# Nanobody mutations against an integrase DNA-binding domain-containing protein

The target was a bacterial integrase DNA-binding domain-containing protein.

Target sequence: MPRTVAPLTDTEIRKSKKQRLFDGGGLMLERLPSGARIWRLRYIRPSGARNRISLGAYPEVSLANARKRRDEVRALLRKGLELRRSSSPAVDGSE

Starting nanobody, numbered sequentially: DVQLQASGGGSVQAGGSLRLSCVASQNISIDDALGWYRQVPGSQRERVALINIVRPDYAGSVEGRFTISRDNAKNSIYLQMNNLKPEDSAVYYCRAIMDDDYWGQGTQVTVSS

This is the structural model for those sequences.
Amino acid sequence: MPRTVAPLTDTEIRKSKKQRLFDGGGLMLERLPSGARIWRLRYIRPSGARNRISLGAYPEVSLANARKRRDEVRALLRKGLELRRSSSPAVDGSE
Amino acid sequence: DVQLQASGGGSVQAGGSLRLSCVASQNISIDDALGWYRQVPGSQRERVALINIVRPDYAGSVEGRFTISRDNAKNSIYLQMNNLKPEDSAVYYCRAIMDDDYWGQGTQVTVSS
């Protein structure tokens, strides 16, 4: 789990020029080289690898909807949606 | 530098079907968000469908008629469009949100009454 951070506000999102803003629970808003602002969910695979899931673009996906999508994805990850094949996870670096 | 090539547009009578395809020049991942947008002249581009890890999200006007899908092995994104209406006429663009935000050049869909 990432450290607890202060939740984002809509004002902060509108005014910030930072490349990355963090809302907690792994949710961040990232400014891409194209200028697009993309909601990402950071997570750690069972293998230990760190990945980022794309949840959609701001402002078409609001802060409230991004939080909802974060929670939905995190629930799926707890159910083991990361199992790619029905085979042993040892190949993903599990010891 | 990812290129998206959309195809499958055309002219069809109302009530007909079309299948749009979009091929990415690089591998797409389960972590990427992929979608279809459309634009009529004089309007802003609007979302038709977006899919991320497991959940498609559709514009209300197309729900139940359109189905987005993807085939990561073929680096492809699809839009199955059934029961087409004249108001569905637009240029359709595929989008891939990967390391950056990429757009296809579009494919025209024209639905005649």

All structures here were modeled, and every effect on binding is a prediction drawn from them, not a measurement.

## Arg55 to Met

With Arg55 to Met in CDR2, the binder was predicted to match its parent, the best design so far. Arginine had formed a salt bridge with target Glu72, whereas methionine found no steady partner. The bridge seemed dispensable, although new contacts from binder Asp31 and Asn52 may have compensated.

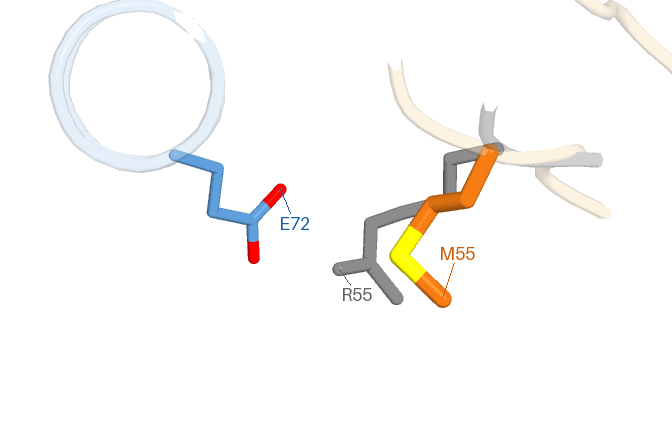
Arg55 to Met beside target Glu72, with the old side chain gray, the new one orange and target residues blue. Only one of the repeated predictions is pictured each time, with dashes for its possible hydrogen bonds; the text counts only contacts that most of the models share.

## Asp32 to Lys

Predicted affinity declined with Asp32 to Lys in CDR1. Aspartate had only grazed target Ser54. Lysine also approached target Arg52, where a positive charge may have been unwelcome, and binder Asp31 lost its hydrogen bond to target Tyr43.

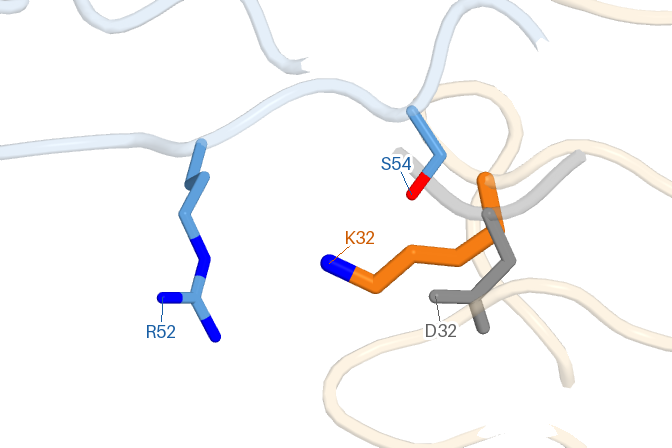
Asp32 to Lys with target Arg52 and Ser54.

## Ile30 to Val, Asp32 to Ser, Ile97 to Gln

This variant's modeled affinity sank below the parent's, and it could not be placed reliably on the target. In CDR3, Ile97 had packed against target Ile38, Ser54 and Gly56, a patch that polar glutamine might suit poorly. The two CDR1 residues had made little contact, but their mutations could also have contributed.

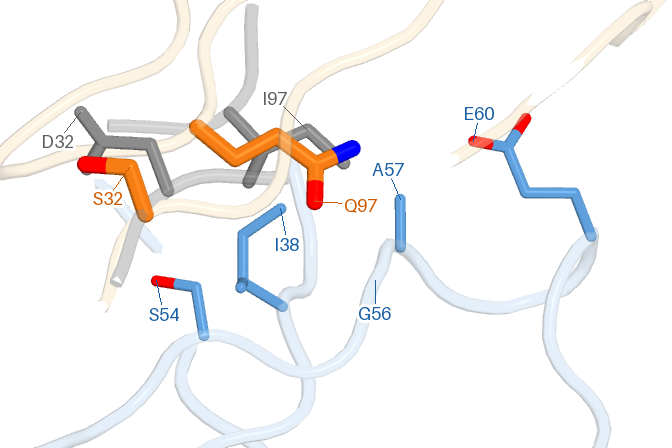
Ile97 to Gln and Asp32 to Ser with target Ile38, Ser54, Gly56, Ala57 and Glu60.

## Asp31 to Ile

Asp31 to Ile in CDR1 was computed to be about affinity-neutral. Aspartate had hydrogen-bonded to target Tyr43 and Asn51, formed a salt bridge with Arg45, packed against Ile53 and paired backbones with Ser54. Isoleucine kept none of this, but the binder adopted a different pose, so the tie said little about those contacts.

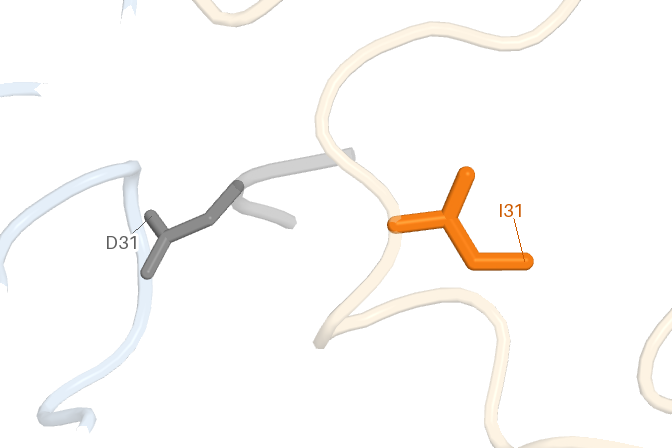
Asp31 to Ile, with the old binder laid onto the new pose and no target residue close enough to draw.

## Asp31 to Asn, Asp100 to Gly

Given these two mutations, the variant was expected to surpass the parent, and both were carried forward. Asn31 kept the packing against target Ile53 and the backbone bond to Ser54, but lost the other polar contacts. In CDR3, Gly100 gave up aspartate's contacts with target Pro33 and Ser34 and merely brushed Leu32.

Meanwhile, binder Asp99 gained a backbone hydrogen bond to target Arg40 and a salt bridge with Arg52. Glycine's flexibility may have let the loop settle, though neither mutation was tested alone.

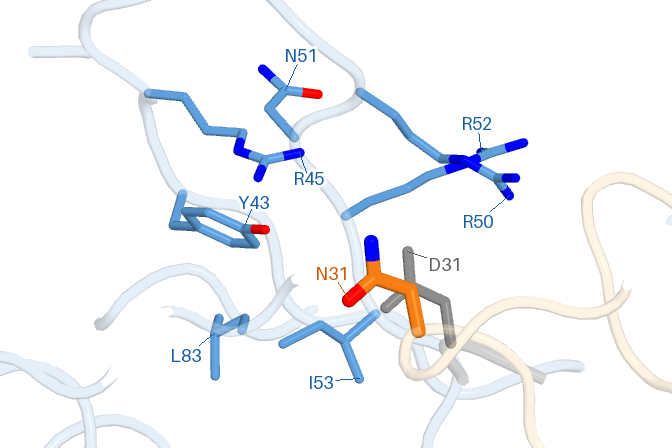
Asp31 to Asn among target residues including Tyr43, Arg45, Asn51 and Ile53.

## Asn52 to Thr

With Asn52 to Thr in CDR2, the binder was predicted to be superior, and it became the parent. Asparagine had lightly touched target Ser54, Leu55 and Arg69, while threonine packed against Leu55. Its compact, methyl-bearing side chain plausibly suited the leucine better than a polar amide did.

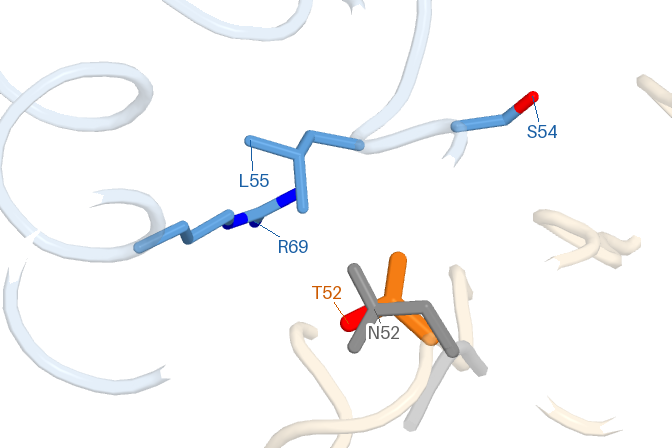
Asn52 to Thr with target Ser54, Leu55 and Arg69.

## Leu50 to Phe

Predicted affinity hardly moved with Leu50 to Phe in CDR2, so leucine stayed. It had skimmed target Leu55, Gly56, Val61 and Arg69, and the larger ring packed against the first two. Any benefit may have been offset as binder Arg47 came near the like-charged target Arg69.

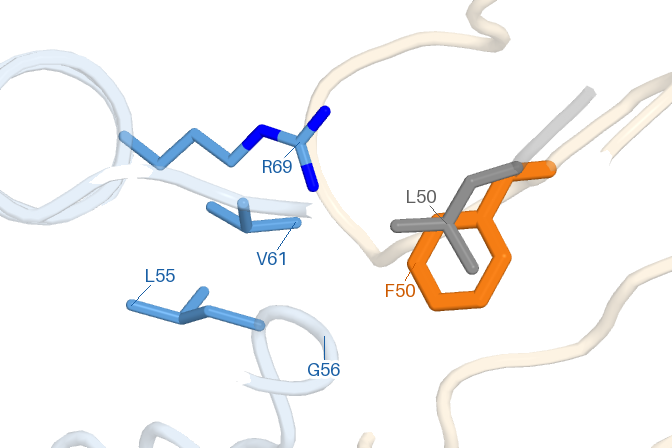
Leu50 to Phe with target Leu55, Gly56, Val61 and Arg69.

## Thr52 to Ile, Arg95 to Glu, Asp101 to Ala

This variant's computed affinity fell far below the parent's, with no dependable pose. In CDR3, Arg95 had formed a salt bridge with target Glu60, so glutamate could have turned attraction into repulsion. The packing of Thr52 against target Leu55 and of Asp101 against target Ala36 was also at stake, leaving the cause unresolved.

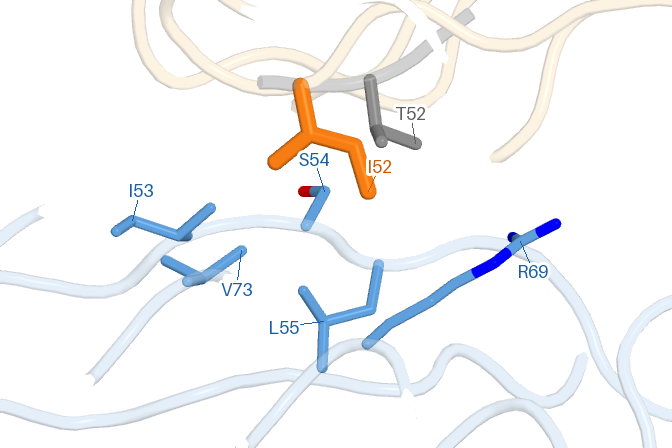
Thr52 to Ile with target Ile53, Ser54, Leu55, Arg69 and Val73.

## Leu50 to Glu, Val54 to Phe, Ile97 to Gln

Together, these mutations were predicted to reduce affinity sharply, and no convincing complex emerged. Glu50 brought charge to a largely nonpolar spot, and Phe54 added bulk where CDR2's valine had packed against target Glu72 and Val73. Gln97 again replaced the isoleucine lying against target Ile38 and Gly56. Any of the three could have been responsible.

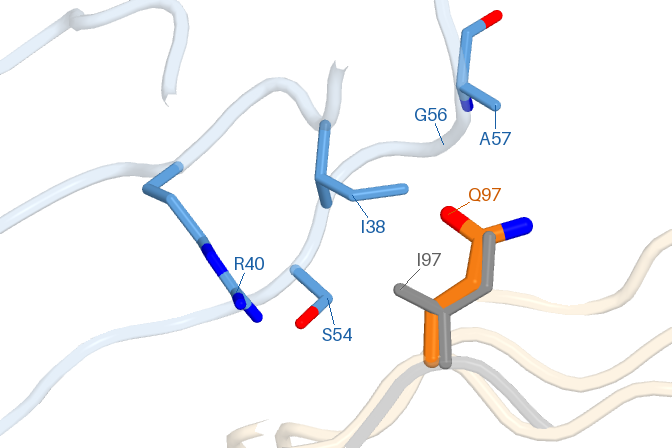
Ile97 to Gln with target Ile38, Arg40, Ser54, Gly56 and Ala57.

## Asp57 to Thr

Given Asp57 to Thr in CDR2, the variant was expected to roughly equal the parent, which was retained. A salt bridge with target Arg69 became a hydrogen bond to the same residue, suggesting that a neutral polar partner was enough.

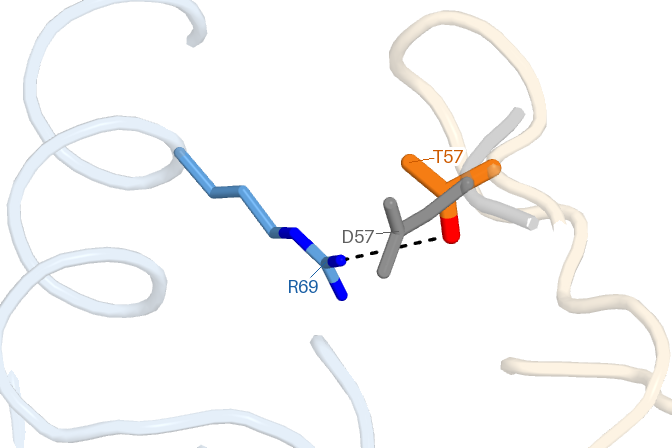
Asp57 to Thr beside target Arg69.

## Asp32 to Tyr, Leu50 to Ile

With this pair installed, the binder was predicted to be far inferior, and its placement was uncertain. Asp32 had only grazed target Ser54, and Leu50 the surface around target Leu55. A bulky ring or altered branching might have disturbed the binder's own shape, but the sparse contacts offered no explanation.

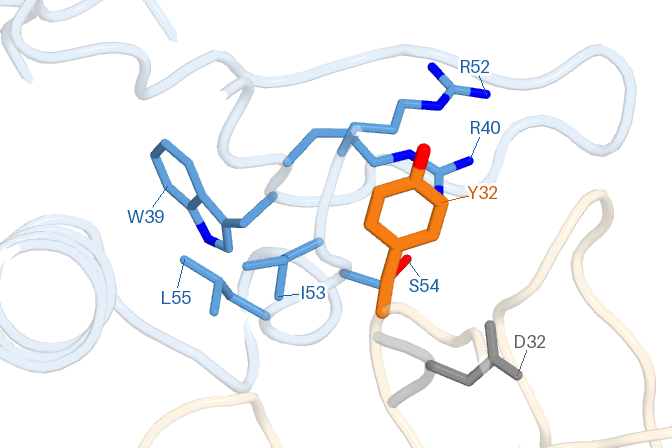
Asp32 to Tyr, laid onto the parent's pose, near target residues including Arg52, Ile53 and Ser54.

## Ile30 to Glu, Asp32 to Tyr, Gly100 to Asp

Predicted affinity declined with these three mutations. Position 30 still had no steady partner, and Tyr32 touched target Ser54 as lightly as aspartate had. The restored Asp100 brushed target Leu32, Pro33 and Ser34 without regaining its hydrogen bonds. These small differences did not account for the loss.

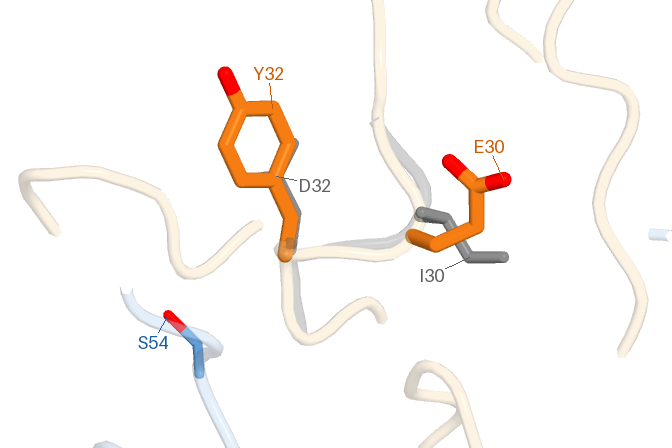
Ile30 to Glu and Asp32 to Tyr with target Ser54.

## Ala33 to Leu, Leu50 to Asn

This variant's modeled affinity dropped below the parent's. In CDR1, Ala33 had packed against target Ser54, but leucine met Gly56 instead, while Asn50 only grazed target Glu60. Binder Arg95 lost its salt bridge with Glu60, and Ile97 lost both its backbone bond to Ser54 and its packing against Gly56. The larger Leu33 may have displaced CDR3, though Asn50 could have shared the blame.

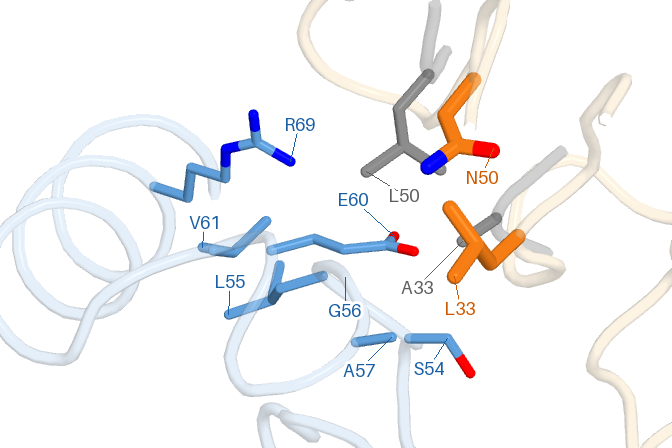
Ala33 to Leu and Leu50 to Asn near target residues including Ser54, Gly56 and Glu60.

## Arg55 to Gly, Asp57 to Thr, Asp99 to Arg

This combination was predicted to enhance affinity, and it became the parent. Gly55 shed both the salt bridge with target Glu72 and a like-charge encounter with target Lys68, while Thr57 again hydrogen-bonded to target Arg69. In CDR3, Arg99 kept the backbone bond to target Arg40 but faced target Arg52 with a like charge instead of a salt bridge.

Binder Met98 gained a backbone hydrogen bond to Arg52, which may have outweighed that cost. Thr57 alone had made little difference, and no single mutation could be credited.

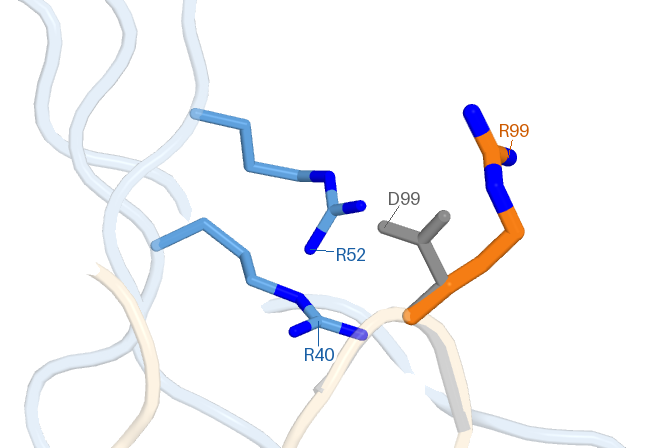
Asp99 to Arg with target Arg40 and Arg52.

## Ala33 to Ile, Leu50 to Arg, Asp101 to Pro

Given these mutations, the variant was expected to fall far short of the parent, and it lacked a credible pose. Ile33 added bulk where alanine had met target Ser54, and Arg50 risked repelling target Arg69. Pro101 may have constrained CDR3 where aspartate had packed against target Ala36. Their effects could not be separated.

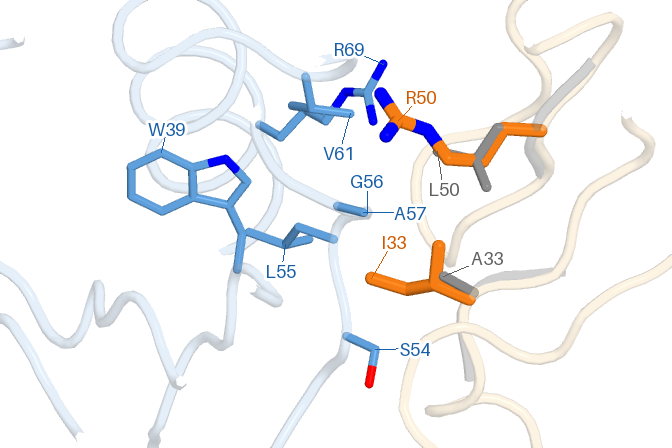
Leu50 to Arg and Ala33 to Ile, laid onto the parent's pose, near target residues including Ser54, Leu55 and Arg69.

## Leu50 to Met, Thr57 to Asp, Asp101 to Leu

With these three installed, the binder was predicted to be much weaker, and its pose was unresolved. Asp57 had paired with target Arg69 in earlier parents, making it an unlikely sole cause. Suspicion fell more on Met50, near target Leu55, and on Leu101, which replaced the aspartate against target Ala36.

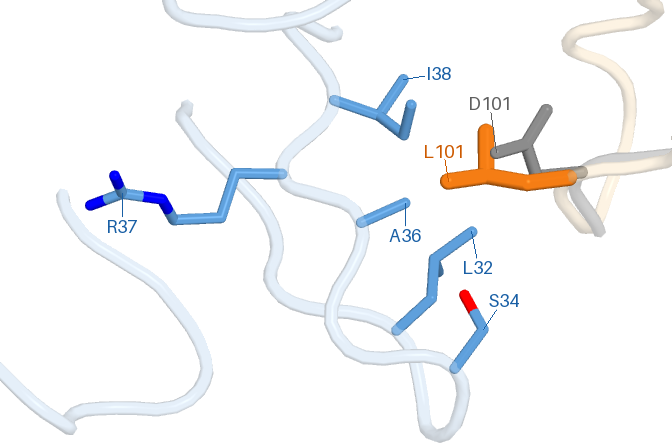
Asp101 to Leu, laid onto the parent's pose, with target Leu32, Ser34, Ala36, Arg37 and Ile38.

## Leu50 to Pro, Arg95 to Lys

Predicted affinity declined steeply with this pair, and no reliable complex was obtained. Proline may have distorted the binder's backbone near target Leu55. Lysine preserved the charge but perhaps not the geometry of Arg95's salt bridge with target Glu60.

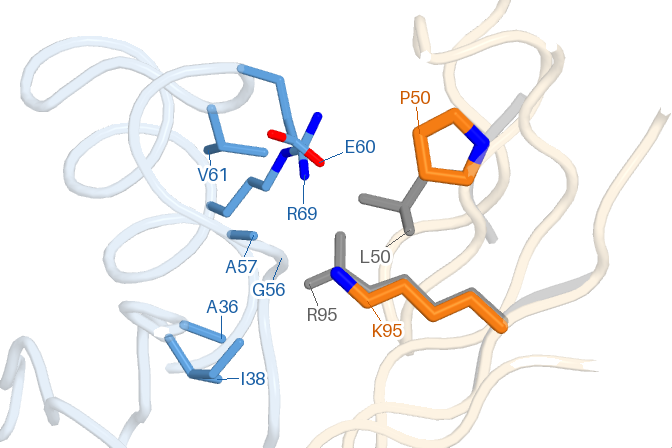
Arg95 to Lys and Leu50 to Pro, laid onto the parent's pose, near target residues including Gly56, Glu60 and Val61.

## The best design and what the target wanted

The best design carried Asp31 to Asn, Asn52 to Thr, Arg55 to Gly, Asp57 to Thr, Asp99 to Arg and Asp100 to Gly. It was predicted to bind far better than the starting nanobody, with moderate confidence in the modeled interface.

Final sequence: DVQLQASGGGSVQAGGSLRLSCVASQNISINDALGWYRQVPGSQRERVALITIVGPTYAGSVEGRFTISRDNAKNSIYLQMNNLKPEDSAVYYCRAIMRGDYWGQGTQVTVSS

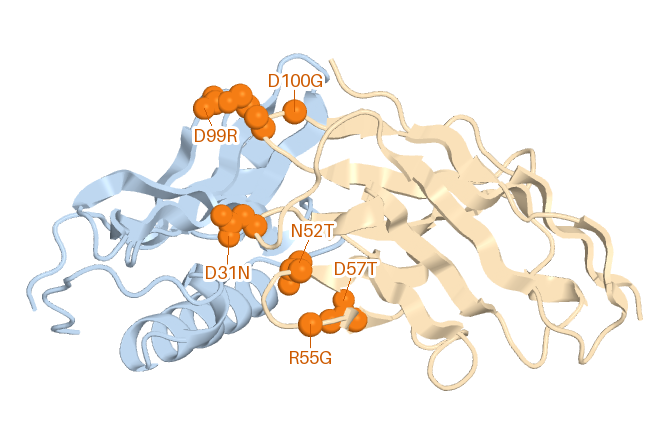
The final complex, with the target pale blue, the binder pale orange and side chains that differ from the start as orange spheres.

The predictions favored backbone hydrogen bonds and compact packing along the target's strands. Binder Asn31 and Ile97 bonded to target Ser54, and Met98 and Arg99 to target Arg40. Small Ala33 lay against target Ser54, hydrophobic Ile97 against Ile38, and Thr52, the only mutation shown to help alone, against Leu55. Binder Ile53 and Val54 added nonpolar packing against target Ile53 and the helical surface around Val73.

Among the polar contacts, the models favored keeping binder Arg95 and framework Tyr37 on target Glu60. Target Arg69 accepted either aspartate or threonine at binder position 57, and the salt bridges from positions 31, 55 and 99 appeared dispensable.

The predictions argued against replacing binder Asp32, Arg95 or Asp101, enlarging Ala33, or making Ile97 polar. At position 50, only leucine and phenylalanine appeared in variants that held up. Most of these cautions came from combined mutations, so they marked risks without establishing individual causes.